# Reshaping a nanobody against a cupin domain

The target is a cupin type-2 domain-containing protein. Its binding site consists of strands and neighboring loops, where a cluster of hydrophobic side chains and histidines lies among lysines and acidic residues.

Target sequence: MFGNVKNEAGLLFNKGNFKLVKKILKKDEEIAKHNHEDEEIIFTVLKGKMEMFLNETEKHVLVPGDILHFDGINFINGSALEDSEVSVTLIKK

Starting nanobody: EVQLVESGGGVVQPGRSLRLSCAASGFTFSAHGMHWVRQAPGKGLEWIGNIRTSGSTRYNPSLKSLVTISRDDSTNTLYLQMNSLRAEDTAIYYCARGGVTFSDESGAYKFFSWGKGTLVTVSS

Every structure and change in binding described here is predicted rather than measured. Numbering runs sequentially along each chain, not by an antibody scheme.

At the start, the binder's CDR1 loop meets target E56 and N77, while CDR2 reaches target D28 and E51. In CDR3, V100 pairs its backbone with target E30 and A32, and F102 sits in the hydrophobic cluster. Each variant changes the current lead, meaning the best binder so far.

## F102→I and G107→N

Should we expect F102→I with G107→N to alter binding? Yes, the prediction changes for the better.

The smaller isoleucine keeps its packing against target I31, H34, H36, F43 and V88, but gives up I41 and I76. Further along CDR3, N107 hydrogen-bonds to the backbone of target I24, where glycine had no steady contact. Binder H35 and S103 also gain bonds to target E30 and H36, respectively. The added bonds may outweigh the lost packing, and both changes carry forward.

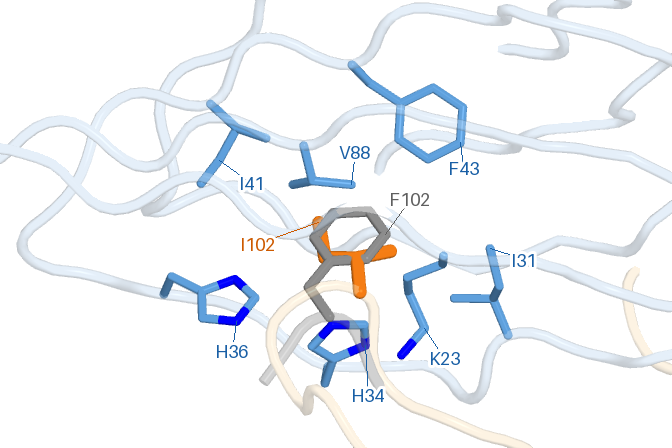
F102→I near target I31, H34 and F43, with the old side chain gray, the new one orange and target residues blue. Only one of the repeated predictions is pictured each time, with dashes for its possible hydrogen bonds; the description keeps to bonds found in a majority of the models.

## G99→L and S103→I

How does affinity respond to G99→L with S103→I? Predicted affinity falls sharply.

In the current lead's CDR3, G99 just grazes target E30 and A32, while S103 hydrogen-bonds to target H36 and rests against L90. The variant cannot be placed reliably on the target. Added bulk, reduced flexibility or the missing hydroxyl could each be responsible.

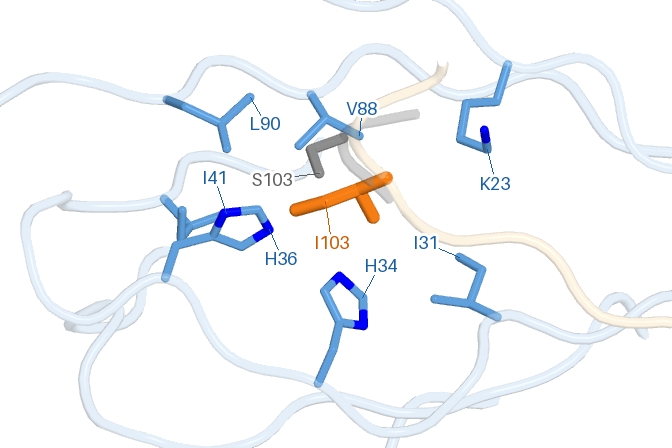
S103→I among target residues including H34, H36 and L90.

## T28→Y and V100→W

Does T28→Y with V100→W compromise binding? Yes, severely, according to the prediction.

Before the change, CDR1's T28 touches target E56, and V100 lies against target I31. No dependable bound structure emerges afterward. Tryptophan may be too large for a spot where the two backbones meet, though the tyrosine could also contribute.

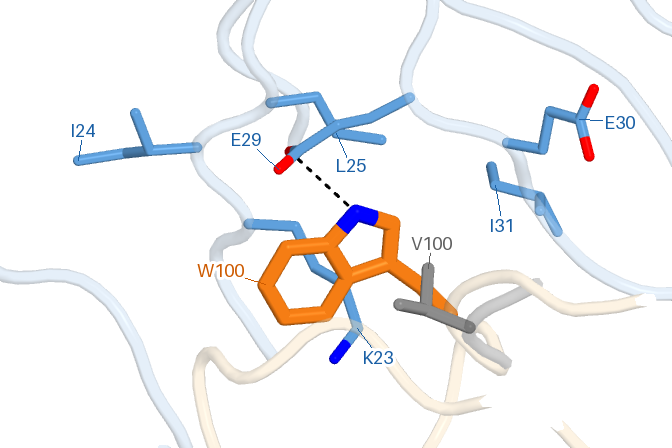
V100→W beside target K23, L25, E30 and I31.

## T28→R and R52→T

What does T28→R with R52→T do to affinity? It raises the predicted affinity.

R28 reaches target T57 as well as E56, placing a positive charge near an acidic residue. In CDR2, T52 gives up arginine's salt bridge to target D28 but stays in contact. The shorter side chain may let its neighbors approach: binder N50 now bonds to the backbone of target D28, and binder S56 to target K27 and D28. Binder Y109 loses its bond to target E30. This variant becomes the current lead.

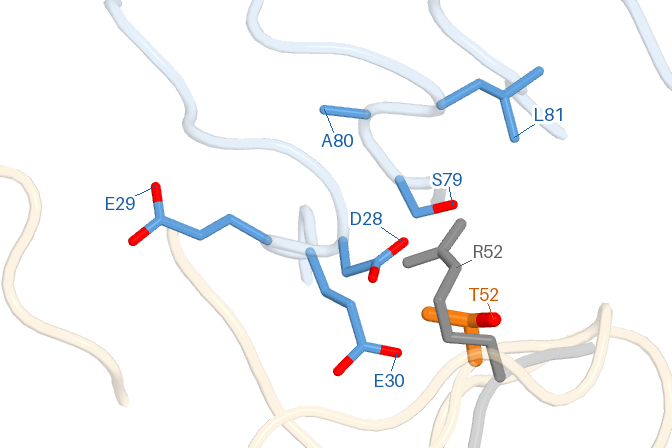
R52→T beside target D28, E29 and E30.

## R28→T and V100→I

Does R28→T with V100→I deserve priority? Not particularly, as predicted binding is about the same.

T28 trades contact with target T57 for a hydrogen bond to E56. I100 preserves valine's contacts and adds target L25. The effects may be small or may cancel, and neither change is kept.

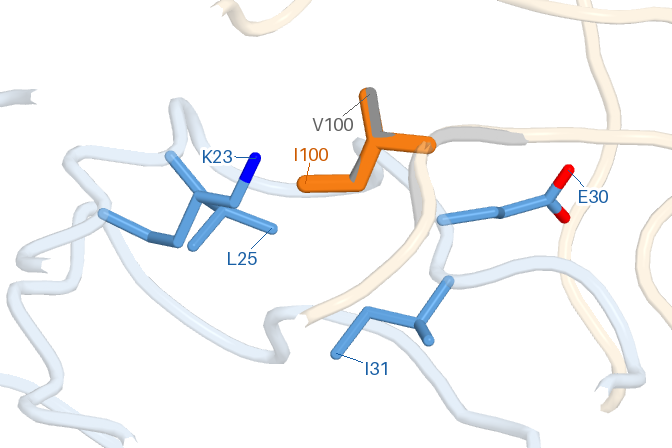
V100→I with target K23, L25, E30 and I31.

## F27→R and G98→A

Should F27→R with G98→A leave binding intact? No, the prediction changes for the worse.

Binder position 27 loses its faint contact with target E56, while position 98 still only brushes target E30 and A32. Farther away, binder N50 and S56 lose their bonds to the target. The local contacts do not explain the decline, so the effect may be indirect.

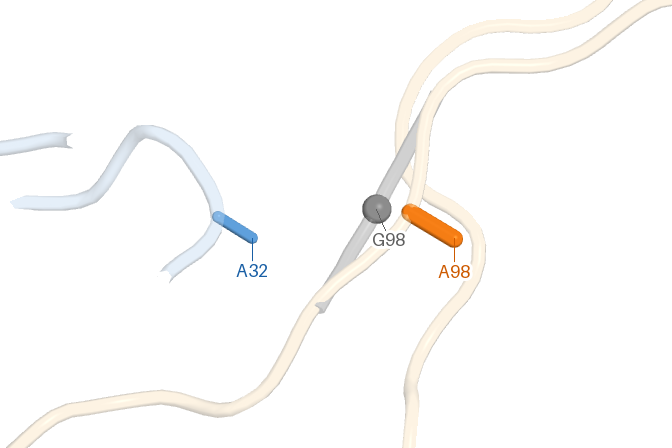
G98→A next to target A32.

## T101→S and D104→Y

Which way does affinity move with T101→S and D104→Y? Predicted affinity falls.

Both CDR3 positions keep their backbone bonds to target K23, and S101 adds a hydrogen bond to target H34. However, binder S56 lets go of target K27 and D28. Removing aspartate's negative charge near a lysine may also carry a cost.

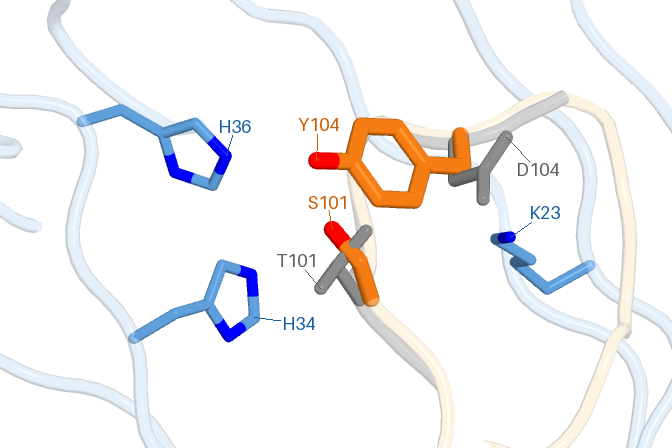
T101→S and D104→Y with target K23, H34 and H36.

## T52→L and D104→E

Is binding compromised by T52→L with D104→E? Yes, it is predicted to weaken.

L52 extends from target D28 to E30, bringing a greasy side chain against acidic ones. The bonds from binder N50 to target D28 and from binder S56 to target K27 disappear. E104 retains both its charge and its backbone bond to target K23, so leucine is the likelier cause.

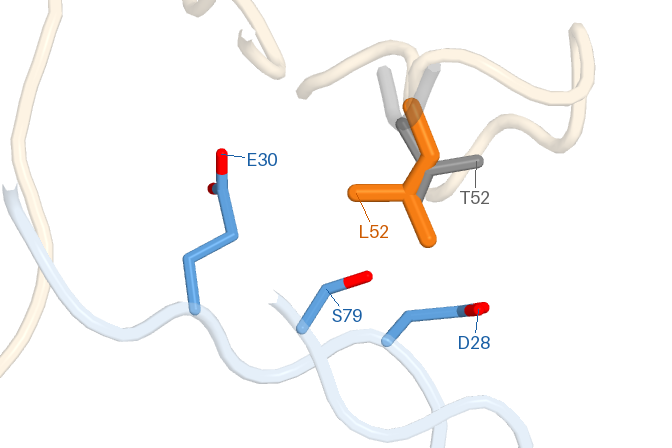
T52→L near target D28, E30 and S79.

## R97→W and T101→Y

What does R97→W with T101→Y do to affinity? It leaves the computed affinity essentially unchanged.

W97 settles against target K33, which arginine hardly reached, and Y101 touches target A32 in addition to H34. Meanwhile, binder N50 loses its bond to target D28, and binder S56 its bond to target K27. Gains and losses may balance, and the current lead stays.

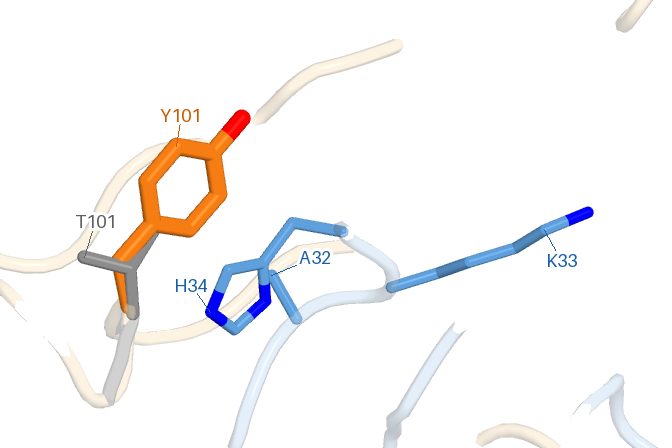
T101→Y alongside target A32, K33 and H34.

## T52→G and I102→F

Should we prioritize T52→G with I102→F? No, predicted binding falls.

Glycine gives up the contact with target D28. Phenylalanine again reaches target I41 and I76, but binder S103 leaves target L90 and binder N107 loses a bond to target K23. Filling the cluster with a larger side chain does not appear to offset these losses.

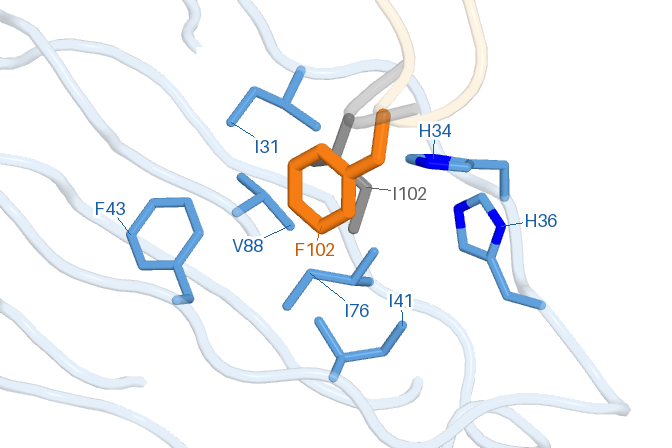
I102→F among target I31, I41, F43, I76 and V88.

## S56→H and V100→H

Would S56→H with V100→H change binding? Yes, for the worse in the prediction.

In CDR2, H56 keeps a bond to target D28 but not K27. H100 holds the backbone pairing, touches target L25 and bonds to E29, yet loses I31. Binder N107 also loses its bond to target K23. The rings may fit less easily than the small residues they replace.

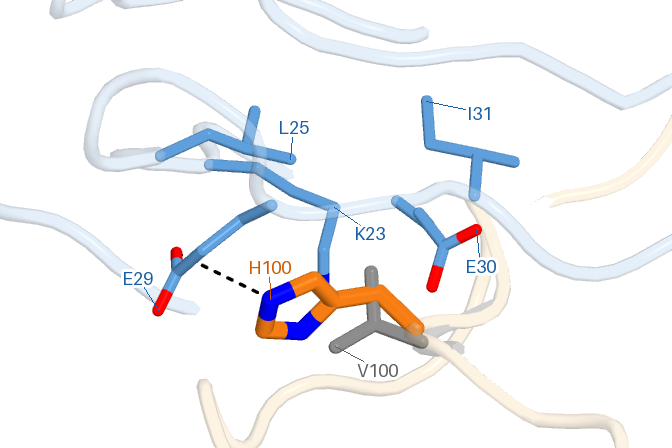
V100→H near target K23, L25, E29 and I31.

## H32→T and T52→R

How does affinity respond to H32→T with T52→R? Predicted affinity drops steeply.

CDR1's H32 lies against target K33, E56 and N77 and hydrogen-bonds to E56. Threonine loses all of this, merely skimming target E30, and R52 finds no stable partner. Since arginine at 52 formed a salt bridge in earlier leads, losing the histidine is the more plausible cause.

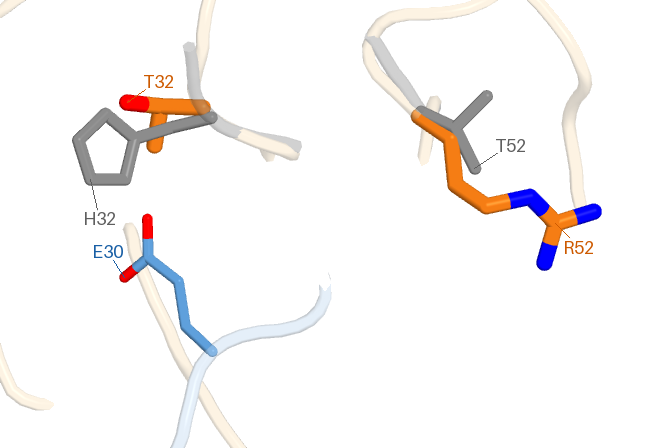
H32→T and T52→R with target E30, the old binder overlaid on the new pose.

## H35→R and V100→S

Does H35→R with V100→S compromise binding? No, it is a predicted improvement.

S100 keeps the backbone pairing and swaps valine's packing for a hydrogen bond to target K23, a natural partner for a hydroxyl. Binder I102 now reaches target I41 and I76, and binder N107 meets target L25, suggesting that CDR3 seats more closely. R35 loses histidine's bond to target E30, and the bonds from binder N50 and S56 go too. Both changes enter the current lead, with their separate contributions unknown.

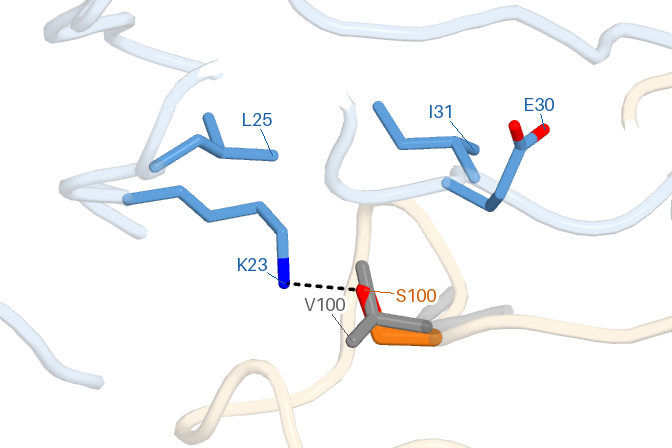
V100→S beside target K23, L25, E30 and I31.

## T101→R and Y109→E

What does T101→R with Y109→E do to affinity? It greatly lowers the predicted affinity.

In the current lead, T101 rests on target H34 and bonds through its backbone to target K23, while Y109 has no lasting contact. The variant has no trustworthy placement. Arginine may crowd the site, or glutamate may be repelled by nearby acidic target residues.

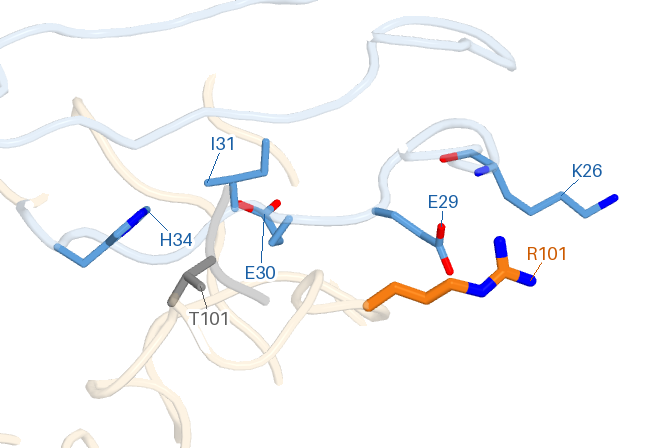
T101→R overlaid on the earlier design's pose, near target E29, E30, I31 and H34.

## T52→F and S100→I

Is T52→F with S100→I worth prioritizing? No, predicted binding falls a long way.

F52 lays a hydrophobic ring against target D28 and E30, much as leucine did with its side chain. I100 touches target I31 but cannot make serine's bond to K23, and binder I102 withdraws from target I41 and I76. Both changes remove a hydroxyl near charged residues, which may explain the decline.

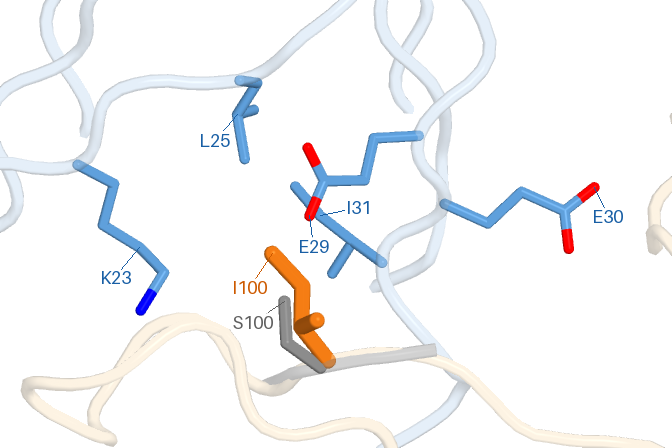
S100→I near target K23, E29, E30 and I31.

## T53→Y and D104→W

Should we expect T53→Y with D104→W to leave binding intact? No, it is predicted to be much worse.

In CDR2, Y53 keeps the bond to target E51 and adds packing on E51 and F53. W104 loses the backbone bond to target K23 and lies against target L11 and K19 instead. Binder R28 and A31 also lose contacts, so the large rings may be displacing the nanobody.

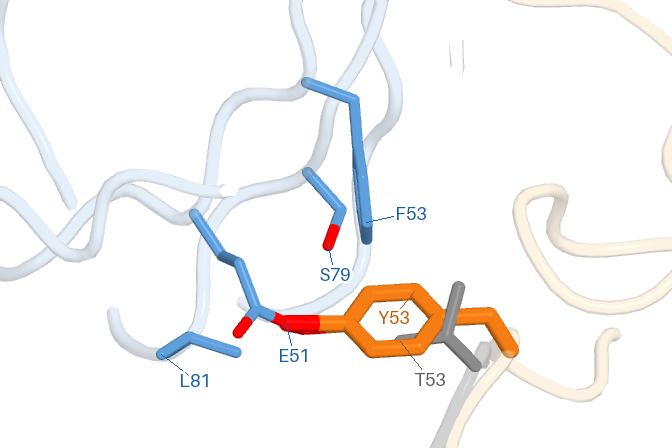
T53→Y with target E51, F53, S79 and L81.

## S100→I and E105→D

Which way does affinity move with S100→I and E105→D? Predicted affinity falls.

D105 keeps glutamate's contacts with target G10 and L11. I100 exchanges the bond to target K23 for packing on L25 and I31, while binder I102 loses target I41, F43 and I76. This repeated retreat suggests that serine at 100 helps seat I102.

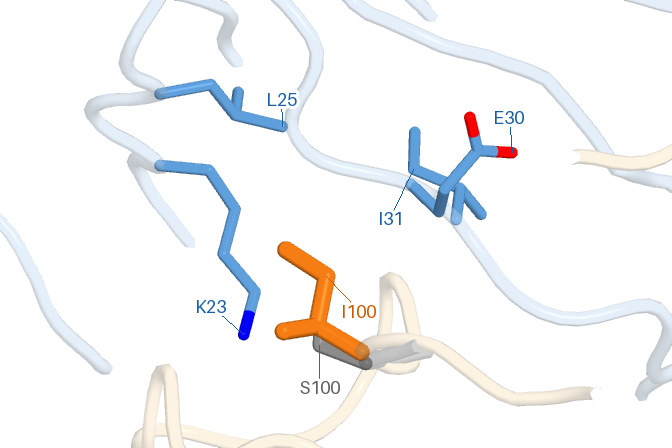
S100→I beside target K23, L25 and I31.

## The resulting design and what the target wants

The best design carries T28→R, H35→R, R52→T, V100→S, F102→I and G107→N. It is predicted to bind far better than the start, with moderate confidence in the modelled interface.

Final nanobody: EVQLVESGGGVVQPGRSLRLSCAASGFRFSAHGMRWVRQAPGKGLEWIGNITTSGSTRYNPSLKSLVTISRDDSTNTLYLQMNSLRAEDTAIYYCARGGSTISDESNAYKFFSWGKGTLVTVSS

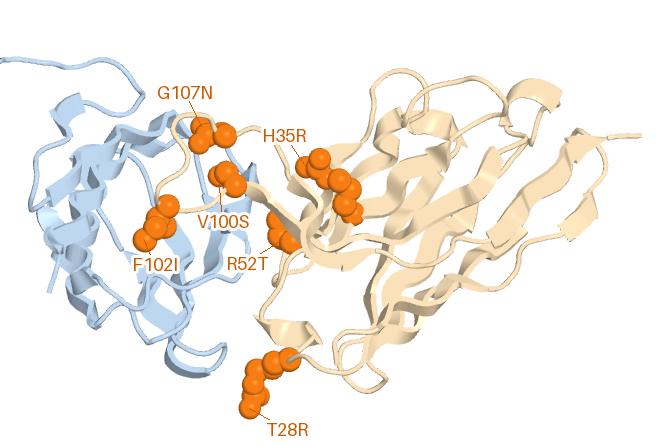
The final complex, with the target pale blue, the binder pale orange and side chains that differ from the start as orange spheres.

Because the changes come in pairs, preferences at single positions are inferences. The predictions favor a CDR3 that pairs its backbone with target E30 and A32 and places a hydrophobic residue, here I102, among target I31, I41, F43, I76 and V88. They favor a small, polar serine at binder position 100, which joins N107 and the backbones of T101, D104 and S106 in bonding to target K23.

In CDR1, they favor H32 against target E56 and N77, with either arginine or threonine plausible at 28. In CDR2, they favor compact, polar threonines at 52 and 53, facing target D28 and E51.

The predictions argue against large hydrophobic residues at binder position 52, rings at 100, added bulk at G98 or G99, and replacing D104. Extra packing seems to offer little when it costs hydrogen bonds elsewhere in the interface.